# Side-chain swaps in a minibinder against RecR

The target is the bacterial recombination protein RecR.

Target sequence: MGELHRSIRLCSGCFAFAETDPCGICKDSERDGGLVCVVEESADLMAIEKTGAFKGKYHILHGVLSPMDGIGPEEIKADALLERIRNQQVREVLIATSSTVPGEATAAYLIKRLQEEAAVKVTRLACGIPMGMDIKYADELTLSRAIESRKDTCS

Starting binder sequence: NPSSRARRLLEAVYIALFDPDADVDEFIRKFKNSSDDTRRMVKSALREFEEKGAKRVRSRARELLRLIS

Backbone model:
């Protein structure tokens, strides 16, 4: 079966799959370039974009640490993220990898590297109990993280 | 699903397998202070990485197993 769709490329700014380089998000002057959200893959970017809640730009890792697959930091876009932070005016890096063991390990690795190598605020996507869920049905990990991330009501 | 402590120790294993600068002494201390169930789970994961993991991590997994044995 031959090629039946438009060429797709990797954005040199954020590594999203896009029809153009730089992608539409990276070249959007209305977005806050000082806030970078780190995700595992393009589908995660799409999910966050659907919320309309995020006004910054992205960085796509294209993977997570995996001992079984031999995916270490060199096999994902971790070094490119650090170079971007060192060379651009980024104030905050929001790490939005999944709440799985590989995603959290990747987050912990990036947090360590960023704190050691860059003057940047590093944040982690908050975890909580889904709206409408009874707490007695929440699993132990979810409830523990929700308690750890509890909010002060005087905000 | 593993407990929060087991998951955090597994996260530390992932980093230690790839990062030669990882704080292994802190990992060992936290491992030794964990429950029997958590220790069994972490050892089981390390054995799987030693036996079936990618070639680059097998010797490091064996080393970590020795240190916590």

Every structure and outcome here comes from computed predictions, and none from measurement.

1. What happens when Y14R puts arginine in place of a tyrosine in the binder's first helix? Predicted affinity falls sharply against the starting design, which remains our reference, the best design so far. Tyr14 lies against RecR's Leu65, Pro67, Val101, Pro102 and Ala105, whereas the variant docks differently, with Arg14 touching RecR's Glu41. That nonpolar patch probably suits a ring much better than a charge.

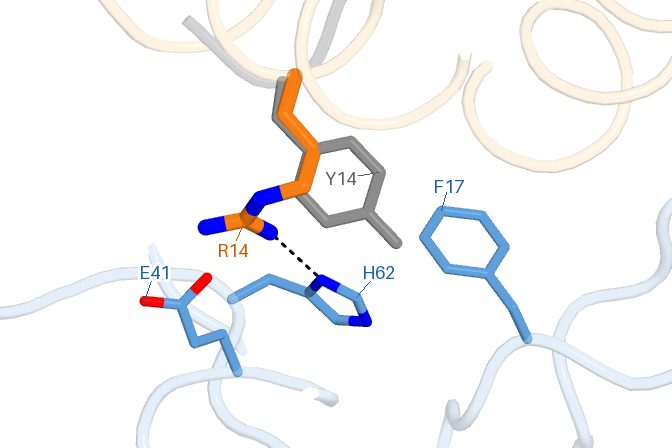
Y14R near RecR's Phe17, Glu41 and His62, with the old binder overlaid on the new pose, the old side chain gray, the new one orange and target residues blue. In every panel, a dashed line is a polar contact in that particular model; the text counts only contacts that most of the models share.

2. How does A54V, in a binder loop, fare? It ranks far lower and is dropped. Ala54 makes a backbone-to-backbone hydrogen bond with RecR's Pro67, while Val54 loses that bond and rests against RecR's Gly70. Contacts shift elsewhere too, with binder Ser4 reaching target Glu140 and Leu141. A branched side chain may keep the two backbones from meeting.

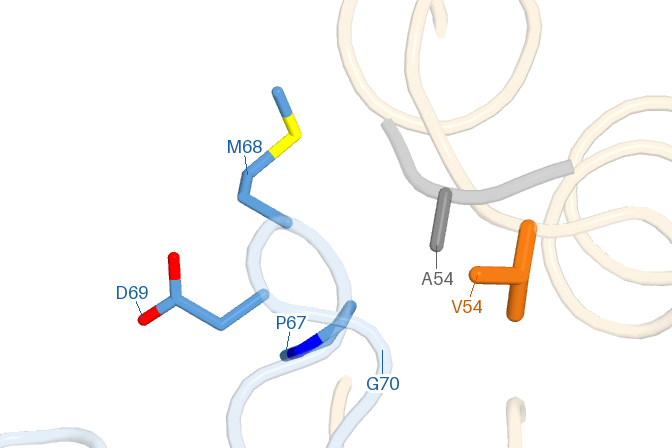
A54V beside RecR's Pro67, Met68, Asp69 and Gly70.

3. Does L17I, which moves a side-chain branch in the first helix, matter? It brings a predicted loss, so leucine stays. Both isomers touch RecR's Pro67, but binder Ile15 loses target Ala108, and binder Phe18 and Arg56 lose target Gly70. Branching next to the backbone may nudge the surrounding interface.

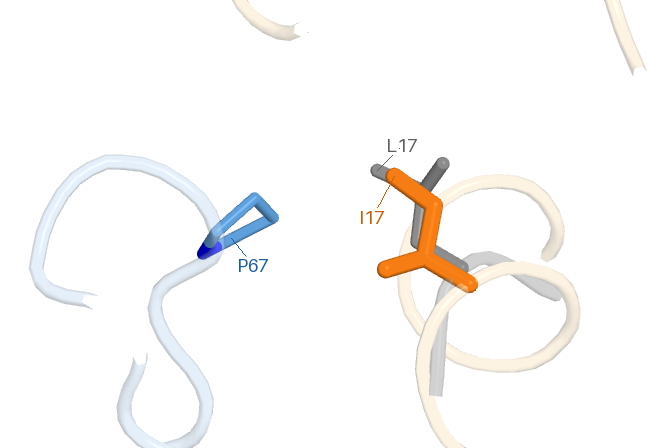
L17I next to RecR's Pro67.

4. What does R56N do in the binder's fourth helix? The variant is less likely to bind, by the model, and is set aside. Arg56 leans on RecR's Gly70 and forms salt bridges with its Glu74 and Glu75. Asn56 finds no lasting contact, presumably because it has neither the reach nor the charge to pair with those acids.

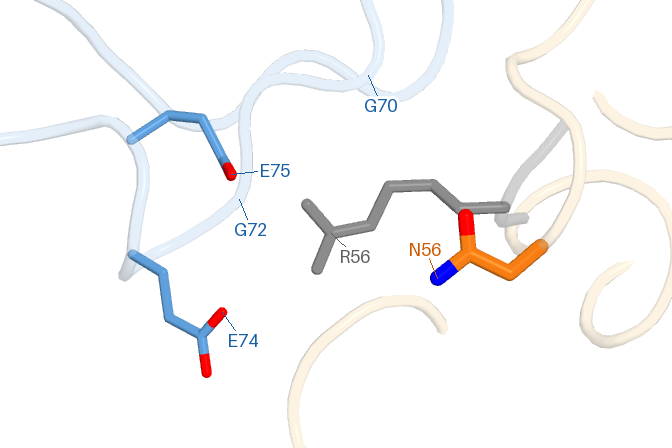
R56N with RecR's Gly70, Gly72, Glu74 and Glu75.

5. And what of R56K at the same spot? Predicted affinity is about level, and the reference keeps arginine. Lys56 gives up the salt bridge to RecR's Glu74 but retains the one to Glu75 and adds a hydrogen bond to the target backbone at Gly70. Taken with asparagine, this suggests that a long, positive side chain is what counts.

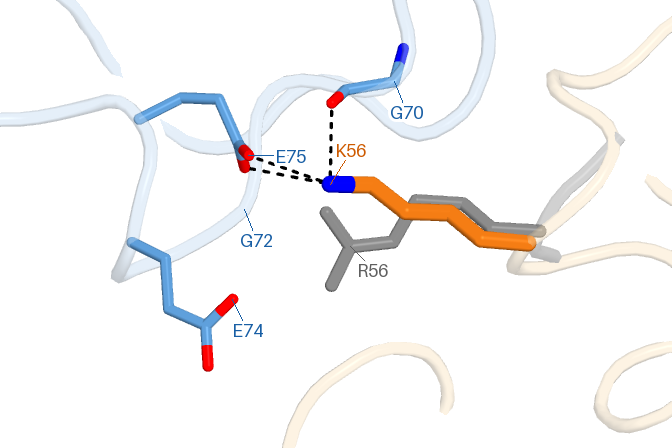
R56K with RecR's Gly70, Gly72, Glu74 and Glu75.

6. How does the first helix take I15M? The calculation disfavors it, so it is not kept. Like Ile15, Met15 touches RecR's Ala108 and Tyr109, and it also reaches Lys112, while binder Phe18 slips off target Gly70. These contacts do not clearly explain the loss, though holding a flexible methionine still may carry a cost.

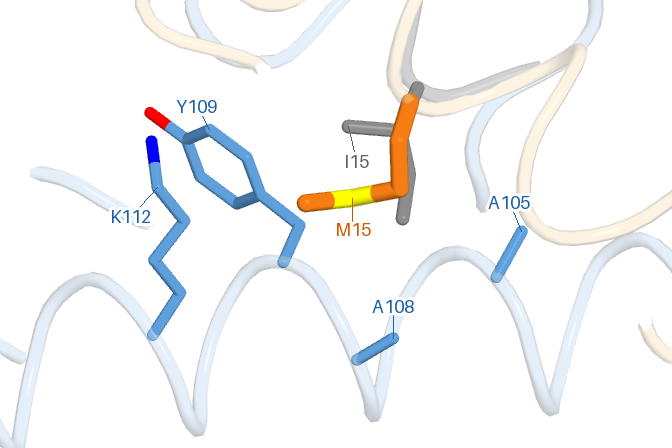
I15M among RecR's Ala105, Ala108, Tyr109 and Lys112.

7. What if G53L gives a loop glycine a side chain? The predicted loss is large, and the reference stands. Gly53 only grazes RecR's Pro67 and Met68, and with leucine the model cannot place the binder reliably, so there are no new contacts to read. The loop may need glycine's small size or its unusual backbone freedom.

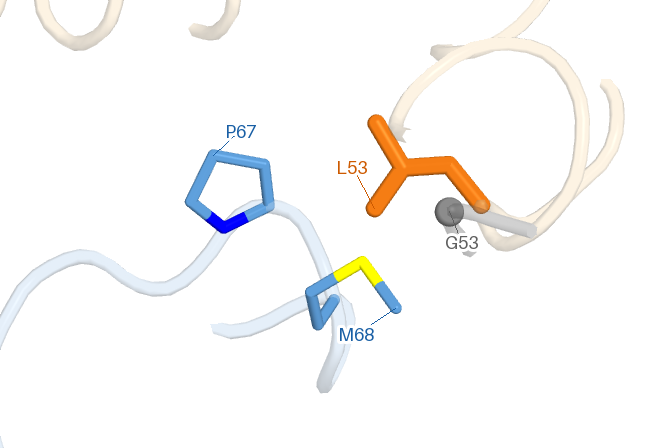
G53L near RecR's Pro67 and Met68, with the variant overlaid on the earlier design's pose.

8. What comes of E11I, an acid exchanged for a nonpolar residue in the first helix? Predicted affinity rises, and this variant becomes the reference. Glu11 has a salt bridge with RecR's Arg145, but also sits close to the like charge of RecR's Glu104. Ile11 still nestles against target Glu104 and Ala105, with neither charge interaction. Relief from repulsion, perhaps helped by nonpolar packing, seems to outweigh the lost bridge.

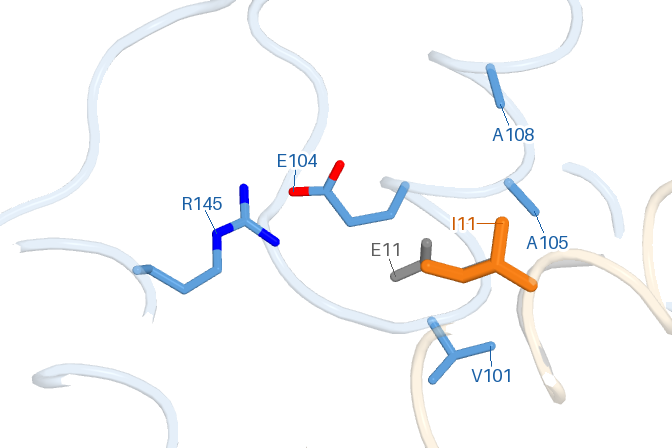
E11I among RecR's Val101, Glu104, Ala105, Ala108 and Arg145.

9. Does F49Y, adding a hydroxyl in the binder's third helix, change anything? It ranks about the same as the new reference, so phenylalanine stays. Either ring lies against RecR's Pro67 and Met68, and the hydroxyl picks up no partner on the target.

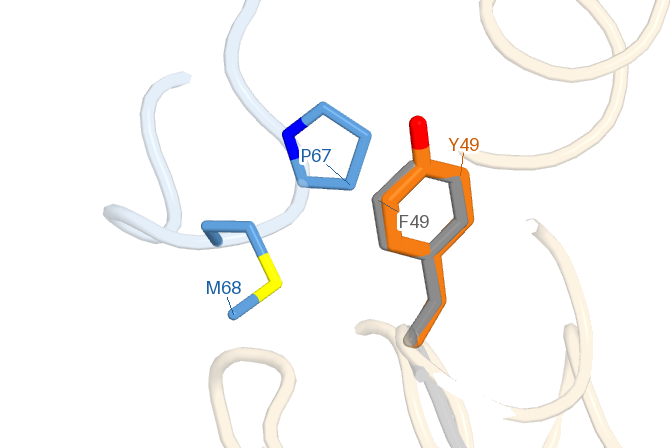
F49Y beside RecR's Pro67 and Met68.

10. Back in the loop, how does A54I compare? Predicted affinity falls steeply, and alanine is retained. As with valine, the backbone hydrogen bond to RecR's Pro67 gives way to contact with its Gly70. A new touch between binder Lys52 and target Met68 does not make up for it. Both branched residues appear too bulky for this close approach.

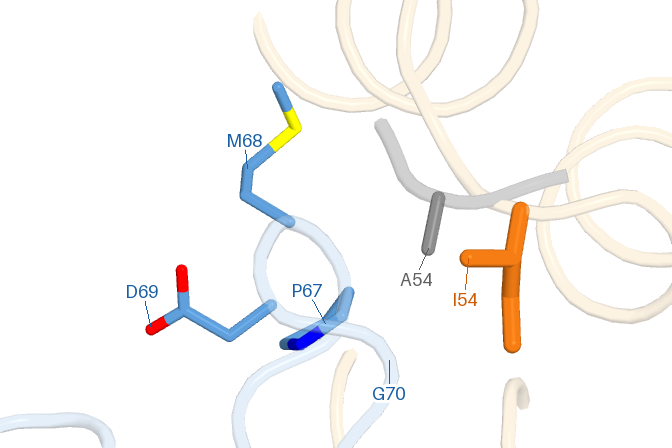
A54I beside RecR's Pro67, Met68, Asp69 and Gly70.

11. How does R56K behave now that the binder carries Ile11? Again the prediction hardly moves, and Arg56 remains. Lysine makes the same trade on RecR, holding Glu75, losing Glu74 and hydrogen bonding to the backbone of Gly70. The two binder positions seem to act largely independently.

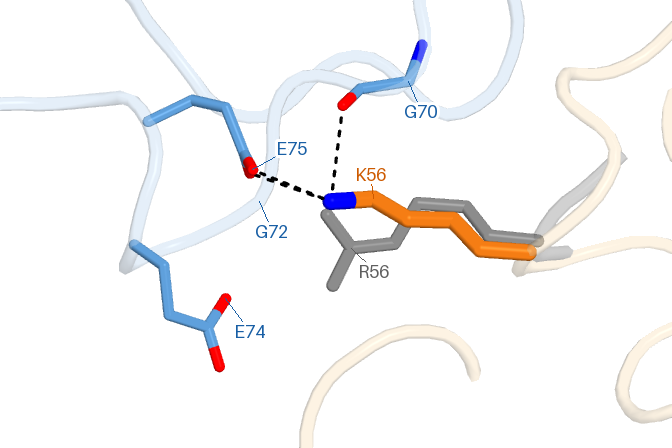
R56K near RecR's Gly70, Gly72, Glu74 and Glu75.

12. What does I15L do in the first helix? It gives a predicted gain and joins E11I in the reference. Before the swap, Ile15 touches RecR's Ala105 and Tyr109, while Leu15 touches only Tyr109. In the following loop, however, binder Asp19 now meets target Tyr109, and binder Asp21 gains a backbone hydrogen bond to target Lys112. Leucine's particular shape may let that loop settle in a way that isoleucine and methionine do not.

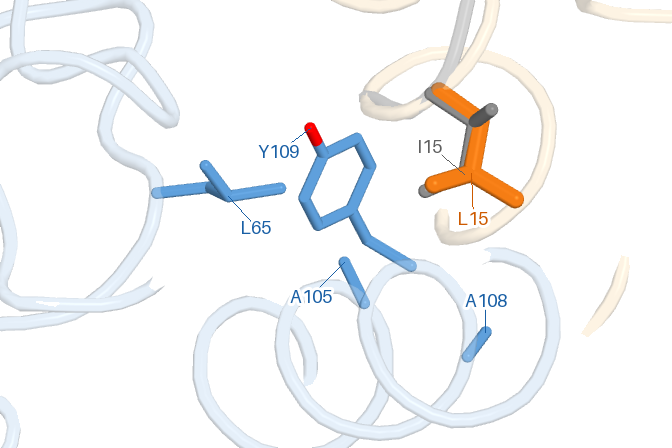
I15L among RecR's Leu65, Ala105, Ala108 and Tyr109.

13. What is the effect of F18V, at the end of the first helix? The variant is far less likely to bind, by the model, and is discarded. Phe18 spreads across RecR's Leu65, Ser66, Pro67, Ile71, Gly72 and Pro73, of which Val18 reaches only Leu65, Pro67 and Gly72. Binder Tyr14 also loses target Leu65, and binder Ala54 loses its hydrogen bond to Pro67. The large ring probably both fills this site and seats its neighbors.

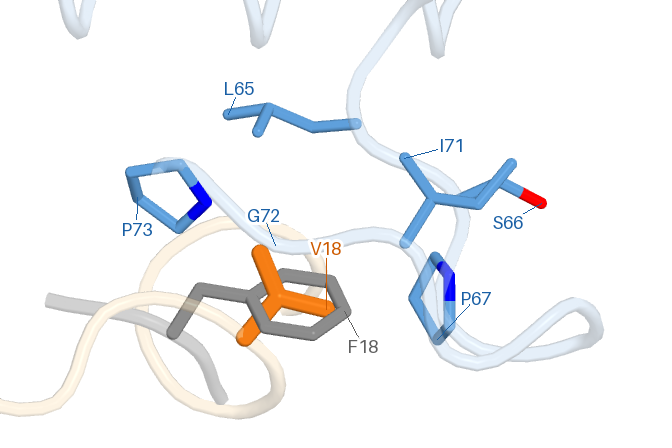
F18V against RecR's Leu65, Ser66, Pro67, Ile71, Gly72 and Pro73.

14. Does removing a charge from the third helix with D36A make a difference? Predicted affinity is essentially unchanged, and the swap is not adopted. Neither Asp36 nor Ala36 is in steady contact with RecR, which likely explains the indifference.

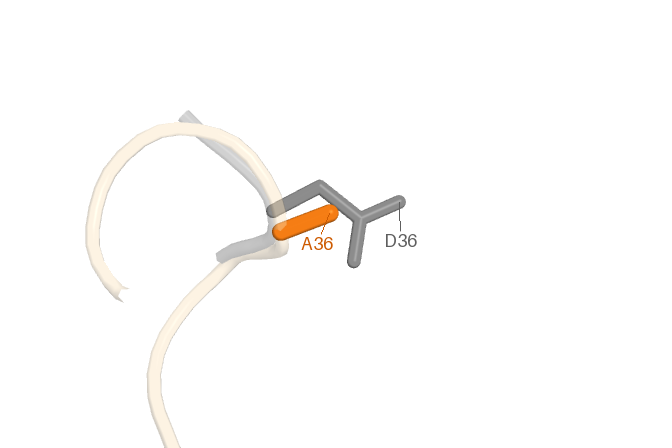
D36A, with no target residue close enough to draw.

15. What about A12M, a longer side chain in the first helix? It ranks level with the reference, which keeps alanine. Although next in sequence to binder Ile11, neither Ala12 nor Met12 engages the target consistently. Successive residues in a helix point in different directions, so neighbors can have very different roles.

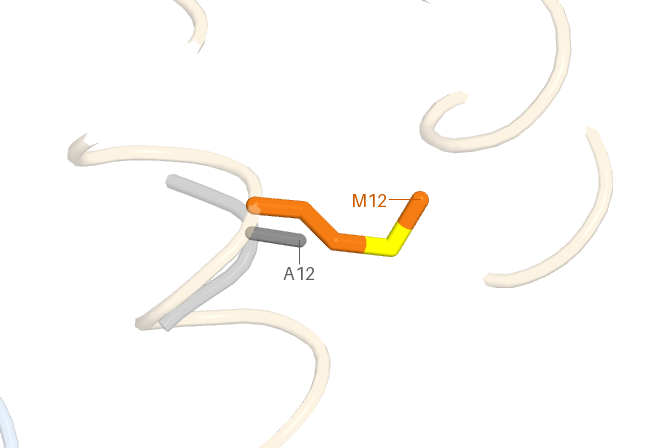
A12M, with no RecR residue near enough to be shown.

16. How does Y14L, a nonpolar replacement for the first helix's tyrosine, turn out? It ranks lower, and Tyr14 stays. Leu14 holds on to RecR's Pro67, Val101, Pro102 and Ala105 but misses Leu65. The loss is milder than the earlier one with arginine, suggesting that leucine has suitable chemistry but too little size to span the patch.

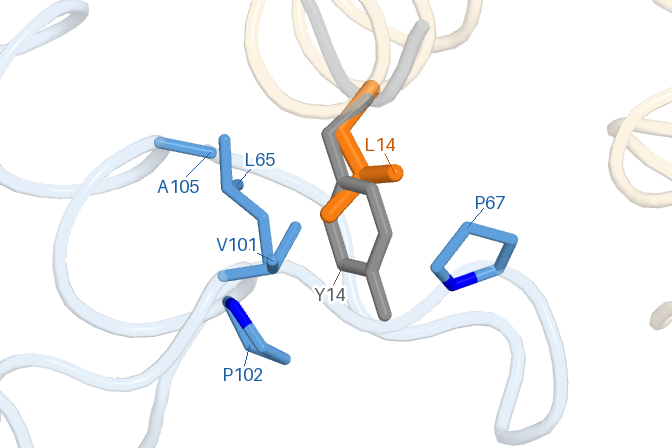
Y14L among RecR's Leu65, Pro67, Val101, Pro102 and Ala105.

17. What follows when F49I takes a ring out of the third helix? The calculation has no clear preference, so the reference is unchanged. Ile49 keeps the contact with RecR's Pro67 and lets go of Met68. Together with the tyrosine result, this implies that the position accepts several largely nonpolar shapes.

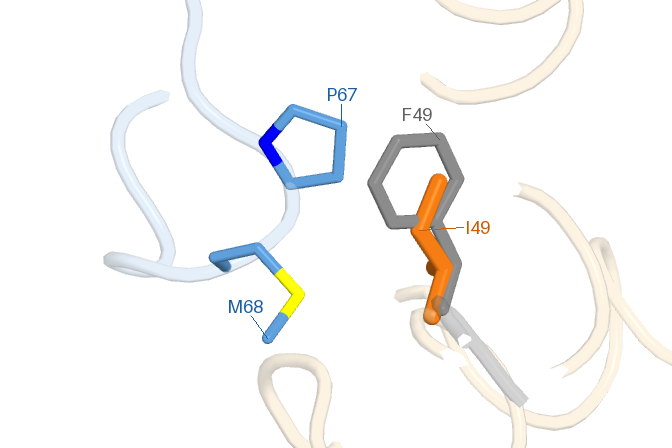
F49I beside RecR's Pro67 and Met68.

18. Where does A22V, in the loop after the first helix, land? It is about as likely to bind, by the model, and is not carried forward. Ala22 just brushes RecR's Lys112, and Val22 has no stable contact. Binder Asp19 loses its packing against target Tyr109, and binder Asp21 its hydrogen bond to Lys112. Since these go at no clear cost, they may not be the whole reason for the gain from I15L.

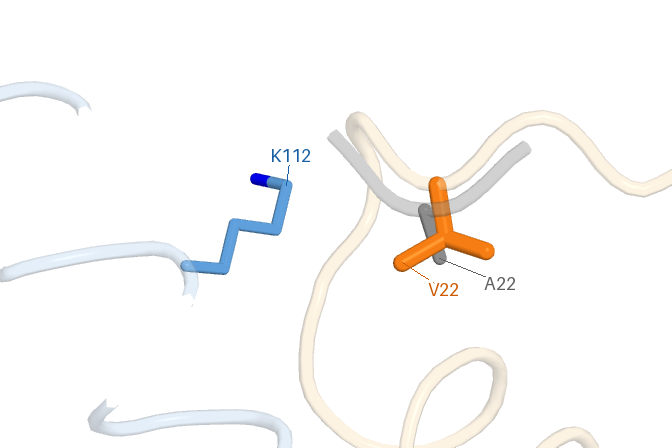
A22V near RecR's Lys112.

The best design overall is E11I/I15L, which ranks higher than the start and has a confidently predicted interface.

Final binder sequence: NPSSRARRLLIAVYLALFDPDADVDEFIRKFKNSSDDTRRMVKSALREFEEKGAKRVRSRARELLRLIS

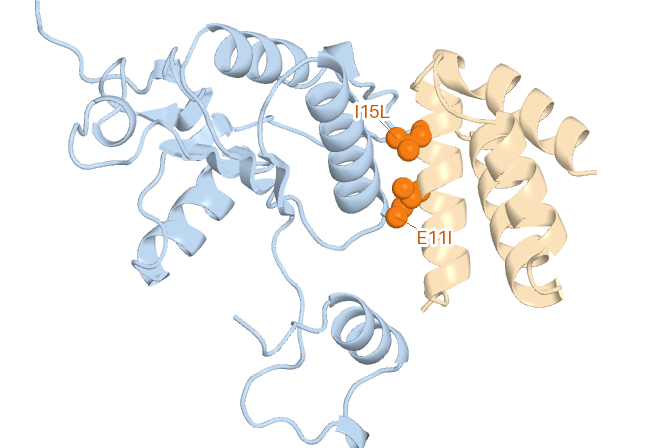
The final complex, with RecR pale blue, the binder pale orange and the E11I/I15L side chains as orange spheres.

The predictions favor a binder that closes around RecR's loop at Pro67. Large aromatic side chains at binder positions 14 and 18 carry much of the interface, with Tyr14 spanning the nonpolar patch from Leu65 to Ala105 and Phe18 lying along the target loop. Leucine is preferred to isoleucine at position 17, while position 49 accepts phenylalanine, tyrosine or isoleucine. Facing the target helix that holds Glu104 and Tyr109, the model favors nonpolar isoleucine over glutamate at binder position 11, and leucine over isoleucine or methionine at 15. Position 56 does best with arginine or lysine, which can reach the acidic patch at RecR's Glu74 and Glu75.

The changes to avoid, by these predictions, are shrinking Tyr14 or Phe18, putting a charge at 14, using a short neutral residue at 56, and adding bulk at Gly53 or Ala54, where the binder's backbone approaches RecR's. The swaps tried at binder positions 12, 22 and 36, which have little or no contact with the target, leave predicted affinity about where it is.